# Side chains at a minibinder's interface with MauL

The target is methylamine utilization protein MauL from Methylobacillus.

Target sequence: MLRNRTDAVHDRVRFSIGTRVMSSWSIVVWMFHRQTWQFLLTTGFILCISSIAWSAEVHQMELTHHEFEPWSFVPKPGDRIDIHNHSDIVHAIYVTYPNGIVVNLSETAAQLPGMTVSWTVPEDAEDGDEYVLQCWIHTIIRAALKVKAPLSQLPEP

Starting binder sequence: QEDFSEIFQRFGRAGRYDRAKINRDLHGKLLRQHPGLGPEARRQNLDFLMRVFAVKWEYYRRKAQ

The predicted pose of the binder on its target:
């Protein structure tokens, strides 16, 4: 009788203390872990969305003997334009900015047949800004690229 | 007045590569076509154009062999 009653009290106390203390601590740790997971998942998702929303597009242009082939893209700030020399003659493409600055796309040398050069639309380009692609060697070769940007960025009068 | 394509073509004839004359002609044209360039930007573009001419000359010279 006494042994059985002592065992029952001991088991009840051990179980009760262990259950209540361990259950309380487990709930608190689980709640903090759950909240940290939610924060990490939410923060990671926002960062991924932001990265996708800010990703620049890459556009292709083909350069022949006499002209740029027709293109269907509308360049945006931060987009990259790849210009492939699809001819058997040497070219040298440059960009004239709206402010008159000239940027050479083949920085070290001419653009040989089959070579690709790249230009990135400035991040600060505004809606309606016009950038002109020309060849130093063949002045008939010209393409005007008109930028599309969010209208809320238009400068005030 | 002579545009850049005419300058590049004029010195494409066999056996005639006068670097000093090409440099002067390109510099004069650059001053006229892009007068808004400052002196440093003009010098950098002139150096670039001289490299373009040399690459163009050598490419077509090798192709003619």
């Amino acid at each position: 009788m006494l042994r059985n009653r002592t065992d029952a009290v001991h088991d009840r106390v051990r179980f009760s203390i262990g259950t209540r203390v361990m259950s309380s601590w487990s709930i608190v740790v689980w709640m903090f872990h759950r909240q940290t997971w939610q924060f990490l998942l939410t923060t990671g998702f926002i960062l991924c969305i932001s990265s996708i929303a800010w990703s620049a597009e890459v556009h292709q242009m083909e350069l022949t003997h006499h002209e740029f082939e027709p293109w269907s893209f509308v360049p945006k700030p931060g987009d990259r334009i790849d210009i492939h020399n699809h001819s058997d003659i040497v070219h040298a493409i440059y960009v004239t900015y709206p402010n008159g600055i000239v940027v050479n796309l083949s920085e070290t040398a001419a653009q040989l047949p089959g070579m690709t050069v790249s230009w990135t639309v400035p991040e600060d380009a505004e809606d309606g800004d016009e950038y002109v692609l020309q060849c130093w060697i063949h002045t008939i070769i010209r393409a005007a690229l008109k930028v599309k940007a969010p209208l809320s960025q238009l400068p005030e009068p | 007045q002579e545009d850049f394509s005419e300058i590049f073509q004029r010195f494409g004839r066999a056996g005639r590569y006068d670097r000093a004359k090409i440099n002067r002609d390109l510099h004069g044209k650059l001053l006229r076509q892009h007068p808004g360039l400052g002196p440093e930007a003009r010098r950098q573009n002139l150096d670039f154009l001289m490299r373009v001419f040399a690459v163009k000359w050598e490419y077509y010279r090798r192709k003619a062999q």

Every structure and outcome described here is a computed prediction, and none comes from a binding measurement.

## The binder's first two helices and N-terminal loop

Problem: The starting binder is the first reference, the design against which a candidate is judged. Its K21, on helix 2, has no lasting contact with the target. What does the charge reversal K21E do?

Solution: Predicted affinity is essentially unchanged, and the reference stays. E21 makes no lasting contact either, so its charge probably matters little to the target. Elsewhere, binder D3 loses its hydrogen bond to target T139 at no evident cost.

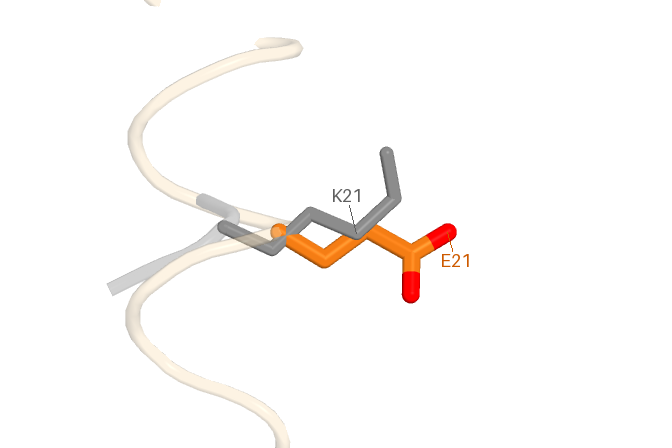
K21E is shown with the old side chain in gray and the new one in orange; target residues, blue in close-ups, are too distant to appear here. Each close-up shows one of several predicted models, with close polar atoms joined by dashes; the text follows the consensus of the predictions, so the two can differ.

Problem: Binder N23, also on helix 2, likewise has no regular partner on the target. How does the longer, positively charged side chain of N23R fare?

Solution: This candidate is expected to bind about as well as the reference and is not kept. Despite its reach, arginine finds no steady contact, which may be why the mutation is neutral.

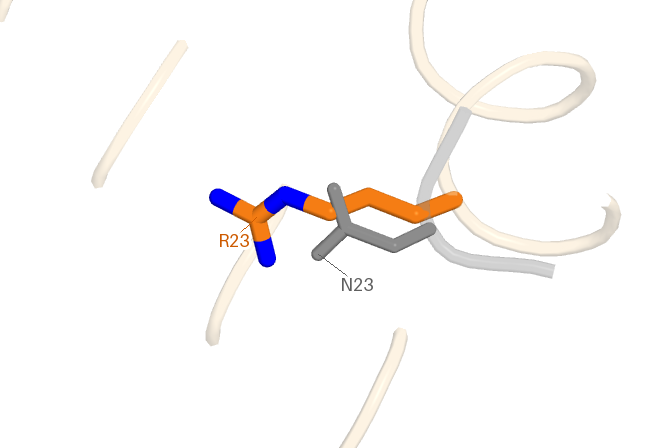
N23R is shown, with no target residue near enough to draw.

Problem: In the binder's N-terminal loop, D3 rests against target T139 and forms a hydrogen bond with it. What follows when D3A removes the carboxylate?

Solution: D3A is predicted to strengthen binding, and this candidate becomes the reference. A3 only grazes target T139, but other contacts shift. Binder F4 gains target I137 as binder F8 loses it, binder V52 trades target A110 for A109, and binder H34 leaves target V102. The benefit may come from this resettling rather than from alanine itself, though the contacts give no clear cause.

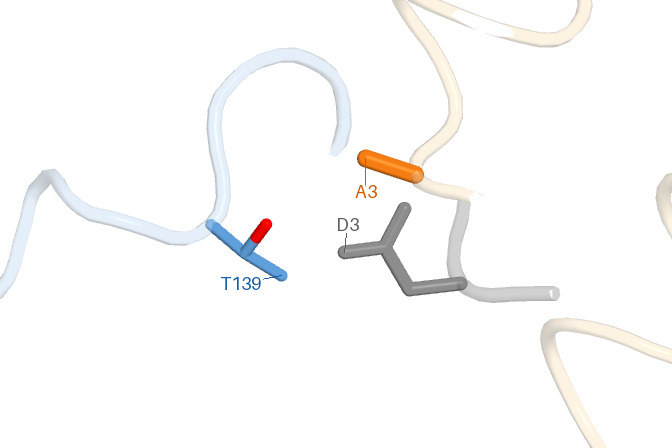
D3A is shown beside target T139.

Problem: G12 lies in binder helix 1 and makes no sustained contact with the target. What is the effect of adding an aromatic ring with G12F?

Solution: The mutation is expected to enhance affinity and joins D3A in the reference. F12 has no sustained target contact either. Among the changes elsewhere, binder S5 now lies against target I137 and hydrogen-bonds to its backbone, while binder V52 loses target A109. Glycine favors helices poorly, so phenylalanine plausibly acts indirectly by steadying helix 1.

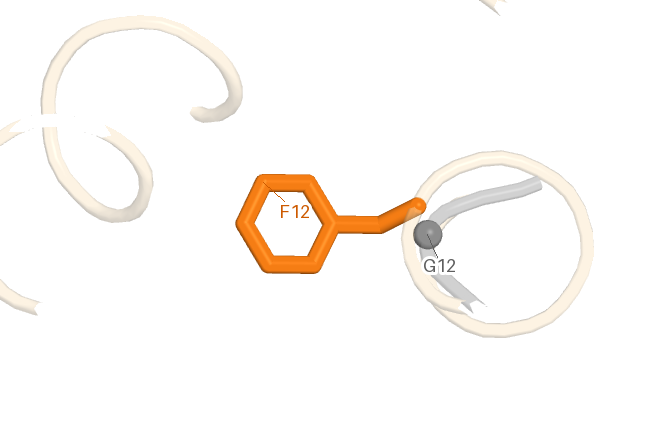
G12F is shown, with no target residue within drawing range.

## Around target I137, W136 and N104

Problem: On binder helix 3, V52 nestles against target A92, A110 and I137. How does this nonpolar patch respond to the larger side chain of V52W?

Solution: Binding is predicted to weaken sharply, so V52 stays. The candidate yields no reliable bound arrangement from which to read new contacts. A likely explanation is that valine already fills the available space and an indole ring cannot fit, however hydrophobic it is.

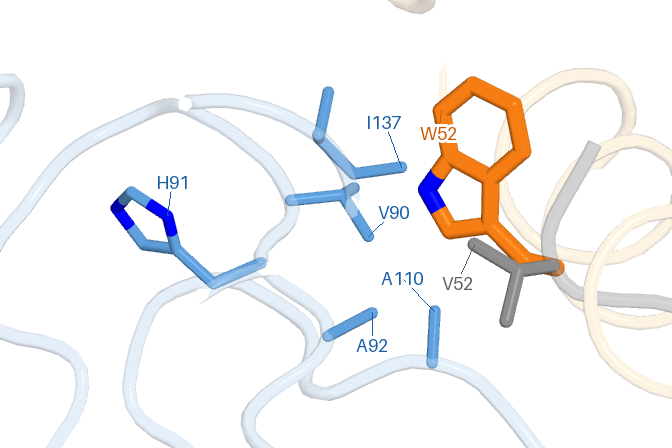
V52W is shown among target V90, H91, A92, A110 and I137.

Problem: Binder S5, on helix 1, touches target I137 and makes two hydrogen bonds to its backbone, one from the serine side chain and one from the main chain. What does S5D change?

Solution: Expected affinity holds about level, and the reference keeps serine. D5 gives up the side-chain hydrogen bond but preserves the main-chain bond and the packing against target I137. This suggests that the hydroxyl is dispensable as long as the backbone stays in place.

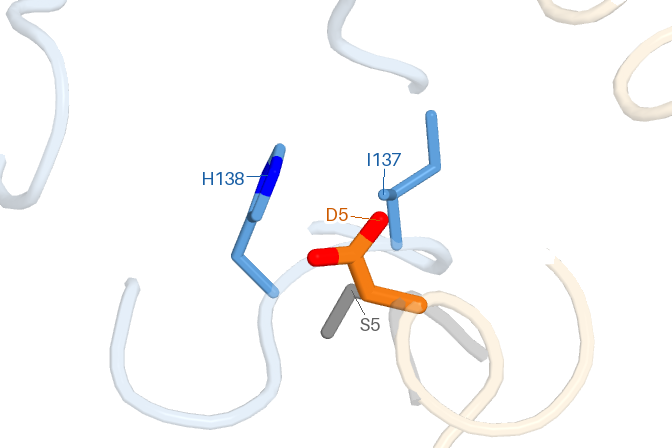
S5D is shown next to target I137 and H138.

Problem: N45, on binder helix 3, forms a hydrogen bond with N104 in a target strand. What happens with N45Y, which offers both a ring and a hydroxyl?

Solution: N45Y is expected to reduce affinity greatly and is set aside. Tyrosine leans on target V102 and hydrogen-bonds to its backbone, but the link to target N104 is gone. So are the hydrogen bonds that binder Q33 and H34 make to target Y94 in the reference. The new contacts apparently cannot replace this polar network.

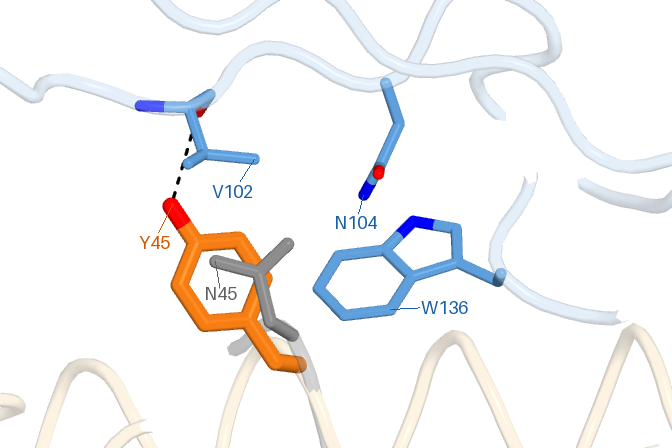
N45Y is shown with target V102, N104 and W136.

Problem: Binder K56, on helix 3, lies across target V90 and I137. K56R keeps the positive charge but changes its shape. How does the candidate compare?

Solution: It is predicted to weaken binding substantially, leaving the reference as it is. R56 still meets target I137 but no longer V90. Both partners are nonpolar, and the broad guanidinium group may be harder to accommodate beside them than the slimmer lysine.

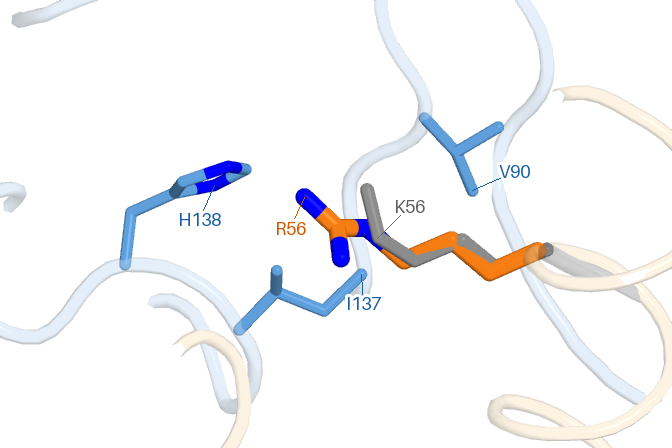
K56R is shown near target V90, I137 and H138.

Problem: L49, on binder helix 3, sits against the ring of target W136. What comes of pairing two tryptophans through L49W?

Solution: A large reduction in affinity is expected, and leucine is retained. W49 still contacts target W136, but binder S5 loses its packing and both hydrogen bonds with target I137. The extra bulk probably pushes the start of helix 1 away from this target loop.

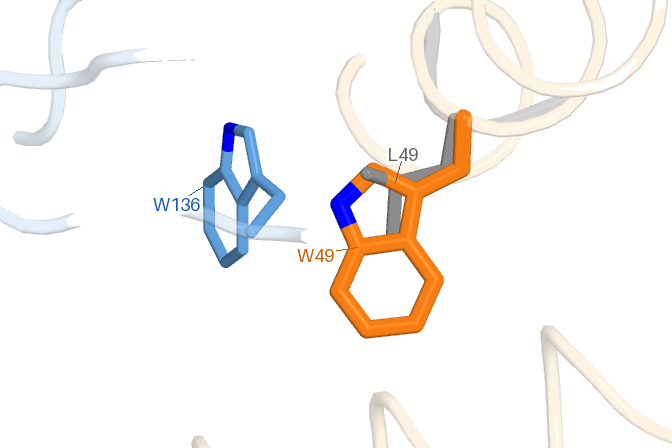
L49W is shown against target W136.

Problem: Arginine can stack on aromatic rings. What does L49R do in place of the binder leucine that touches target W136?

Solution: This mutation is predicted to weaken binding severely and is dropped. No trustworthy model of the complex emerges, so the contacts of R49 are unknown. Burying a charge in a nonpolar spot is a plausible cause. Together with L49W, the result suggests a need for a hydrophobic side chain of moderate size.

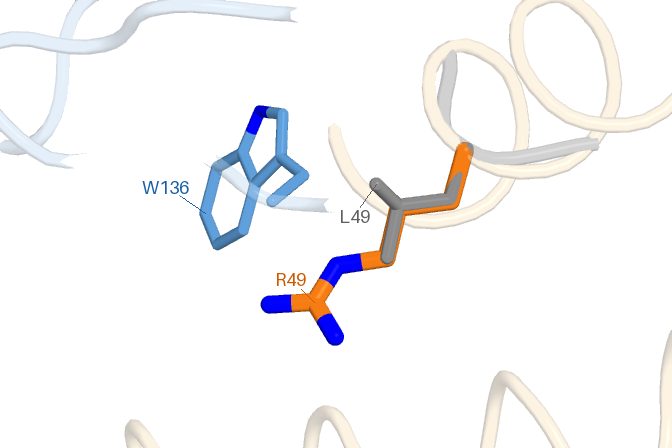
L49R is shown beside target W136.

Problem: N45S keeps binder position 45 polar but shortens the side chain that hydrogen-bonds to target N104. What is the result?

Solution: The candidate is expected to have much lower affinity, so N45 remains. Serine makes no persistent target contact, probably because it is too short, and binder Q33 loses its hydrogen bond to target Y94. Binder Y60 gains packing and a backbone hydrogen bond at target V90, evidently not enough to compensate.

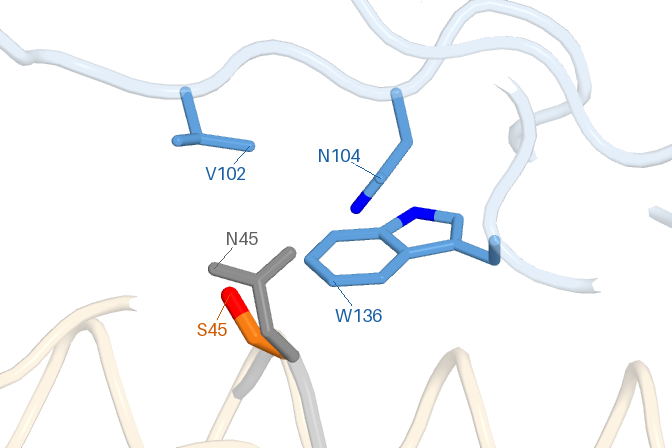
N45S is shown near target V102, N104 and W136.

Problem: N45M exchanges the same binder amide, the partner of target N104, for a flexible nonpolar chain. How does it fare?

Solution: Far weaker binding is predicted, and the reference is unchanged. Methionine reaches target V102 and N104 and settles against them without a hydrogen bond, while the bond from binder Q33 to target Y94 again disappears. Reach alone seems insufficient without the right polar group.

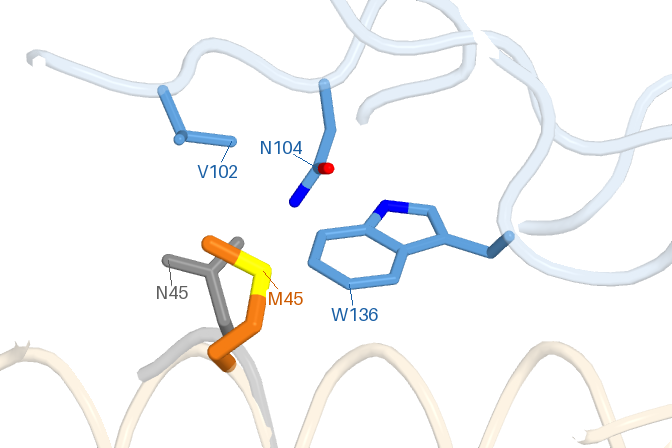
N45M is shown alongside target V102, N104 and W136.

## Helix 3 and the target's loops

Problem: Binder R51, on helix 3, donates a hydrogen bond to the backbone of target T108. What does the short, branched side chain of R51V do here?

Solution: R51V is expected to reduce affinity markedly and is not carried forward. Valine touches target A109, but the hydrogen bond is lost, and neighboring binder V52 parts from target A110. Arginine likely tethers this loop to the helix in a way that a small nonpolar contact cannot.

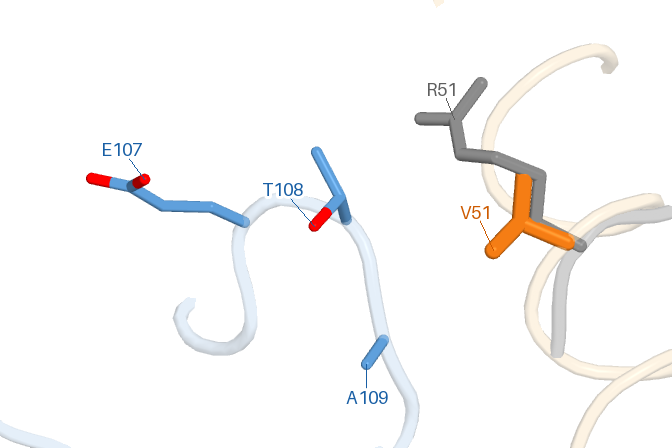
R51V is shown with target E107, T108 and A109.

Problem: K56A trims the binder lysine that lies on target V90 and I137 down to a methyl group. What is the effect?

Solution: Binding is predicted to strengthen, and K56A enters the reference alongside D3A and G12F. A56 only brushes target V90. One helical turn away, however, binder Y60 now lies against target I89 and V90 and hydrogen-bonds to the V90 backbone, contacts the previous reference lacked. Given the K56R result, a long charged side chain here may hinder the helix's approach to a nonpolar surface, whereas alanine leaves room.

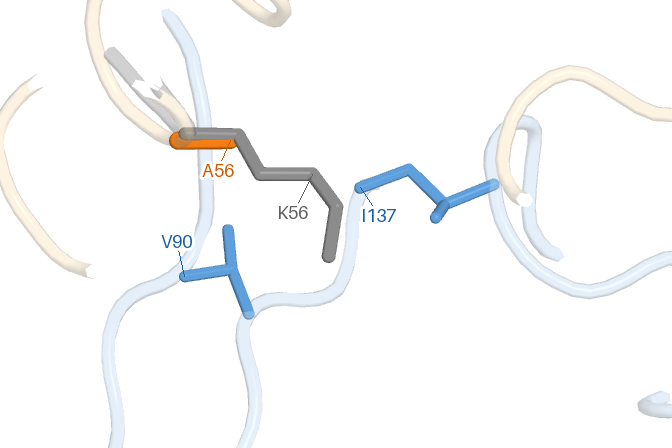
K56A is shown next to target V90 and I137.

## From the binder's N-terminus to the end of helix 3

Problem: Binder A3 makes only glancing contact with target I137 and T139. What does A3D do, restoring the starting residue now that F12 and A56 are present?

Solution: No appreciable change in affinity is expected, and the reference keeps A3. D3 rests on target T139 and hydrogen-bonds to its backbone, while binder F48 exchanges target A109 for E107. The earlier advantage of alanine thus seems to depend on the rest of the binder, in a way the contacts do not explain.

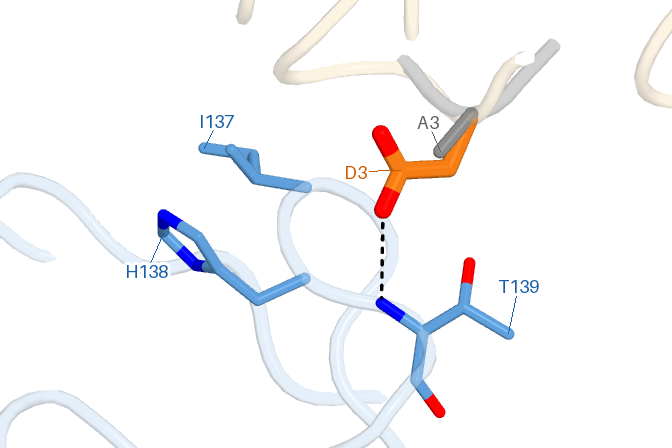
A3D is shown with target I137, H138 and T139.

Problem: N45D nearly preserves the shape of the binder side chain that hydrogen-bonds to target N104, but gives it a negative charge. How does this candidate compare?

Solution: It is predicted to weaken binding, so asparagine stays. D45 scarcely meets target N104 and W136, and binder Q33 and H34 both lose their hold on target Y94. Aspartate's side chain cannot donate a hydrogen bond, which may account for the loss. Its similar shape may be why the penalty is milder than for tyrosine, serine or methionine, although those faced an earlier reference.

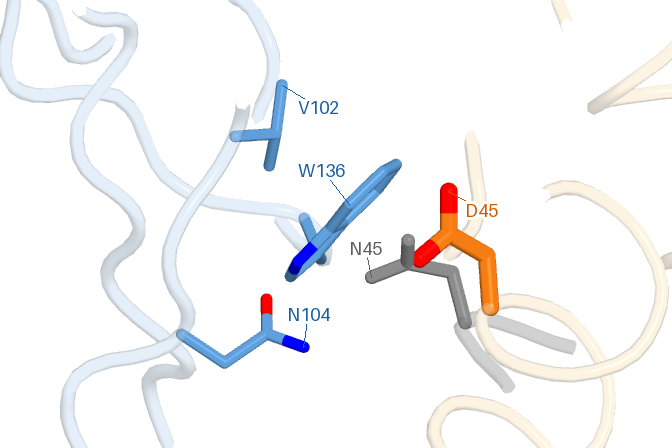
N45D is shown among target V102, N104 and W136.

Problem: F4, on binder helix 1, presses against target W136 and I137. What happens when F4V substitutes a smaller hydrophobic residue?

Solution: The mutation is expected to reduce affinity, and F4 is retained. Valine touches the same two residues but presumably covers less of their surface. At the binder's other end, K63 loses its salt bridge and backbone hydrogen bond with target D88, which may also contribute.

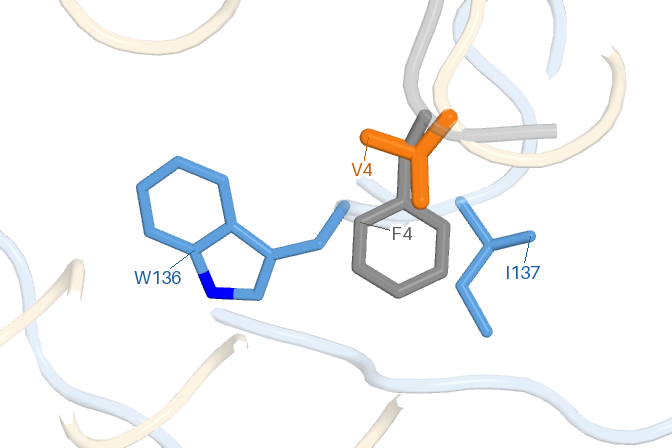
F4V is shown beside target W136 and I137.

Problem: Binder Y60, on helix 3, covers target I89 and V90 and hydrogen-bonds to the V90 backbone. What does the purely nonpolar side chain of Y60I do?

Solution: Weaker binding is predicted, and the reference keeps tyrosine. I60 has no stable target contact, and binder F48 slips off target S106. Isoleucine lacks a hydrogen-bonding group and is probably too short to reach this loop.

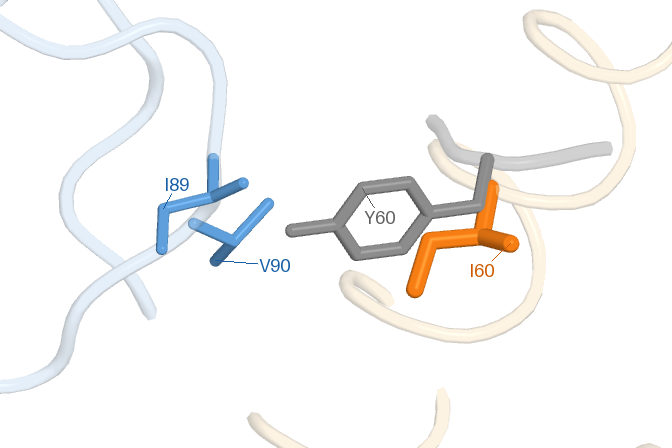
Y60I is shown near target I89 and V90.

## The whole interface

The best design carries D3A, G12F and K56A, and is predicted to bind much more strongly than the starting binder.

Final binder sequence: QEAFSEIFQRFFRAGRYDRAKINRDLHGKLLRQHPGLGPEARRQNLDFLMRVFAVAWEYYRRKAQ

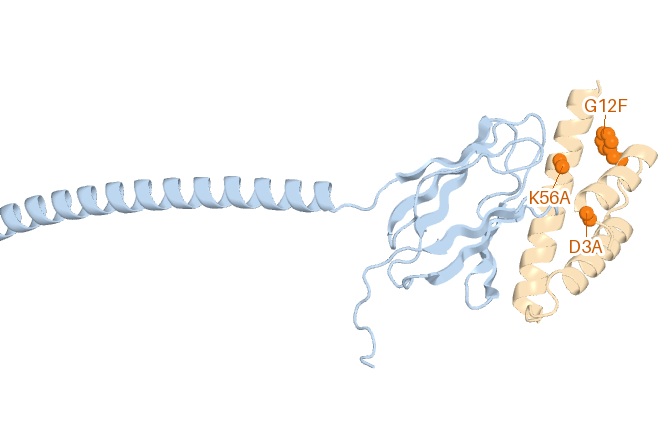
The final complex is shown with the target in pale blue, the binder in pale orange and the side chains that differ from the start as orange spheres.

The predictions favor closely fitted hydrophobic side chains around target W136 and I137, supplied by binder F4, L30, F48, L49 and V52. Where tested, size matters in both directions: phenylalanine is preferred to valine at binder position 4, while leucine at 49 and valine at 52 are strongly preferred to tryptophan. Binder V55 and Y59 extend the packing toward target L112, though neither is varied.

Around this core, the predictions favor specific polar partners. Binder N45, paired with target N104, outperforms all four replacements, each of which also disturbs hydrogen bonding to target Y94. Binder R51 and Y60 provide long hydrogen-bond donors that reach the target backbone at T108 and V90, respectively.

Alanine is favored over a long cation at binder position 56, and phenylalanine over glycine at 12, although neither makes much direct contact. Binder positions 5, 21 and 23 tolerate the mutations tried, as does position 3 in the final design. For predicted affinity, the changes to avoid are added bulk at binder positions 49 and 52, arginine at 49 or 56, a smaller residue at 4, and loss of the hydrogen bonds made by N45, R51 and Y60.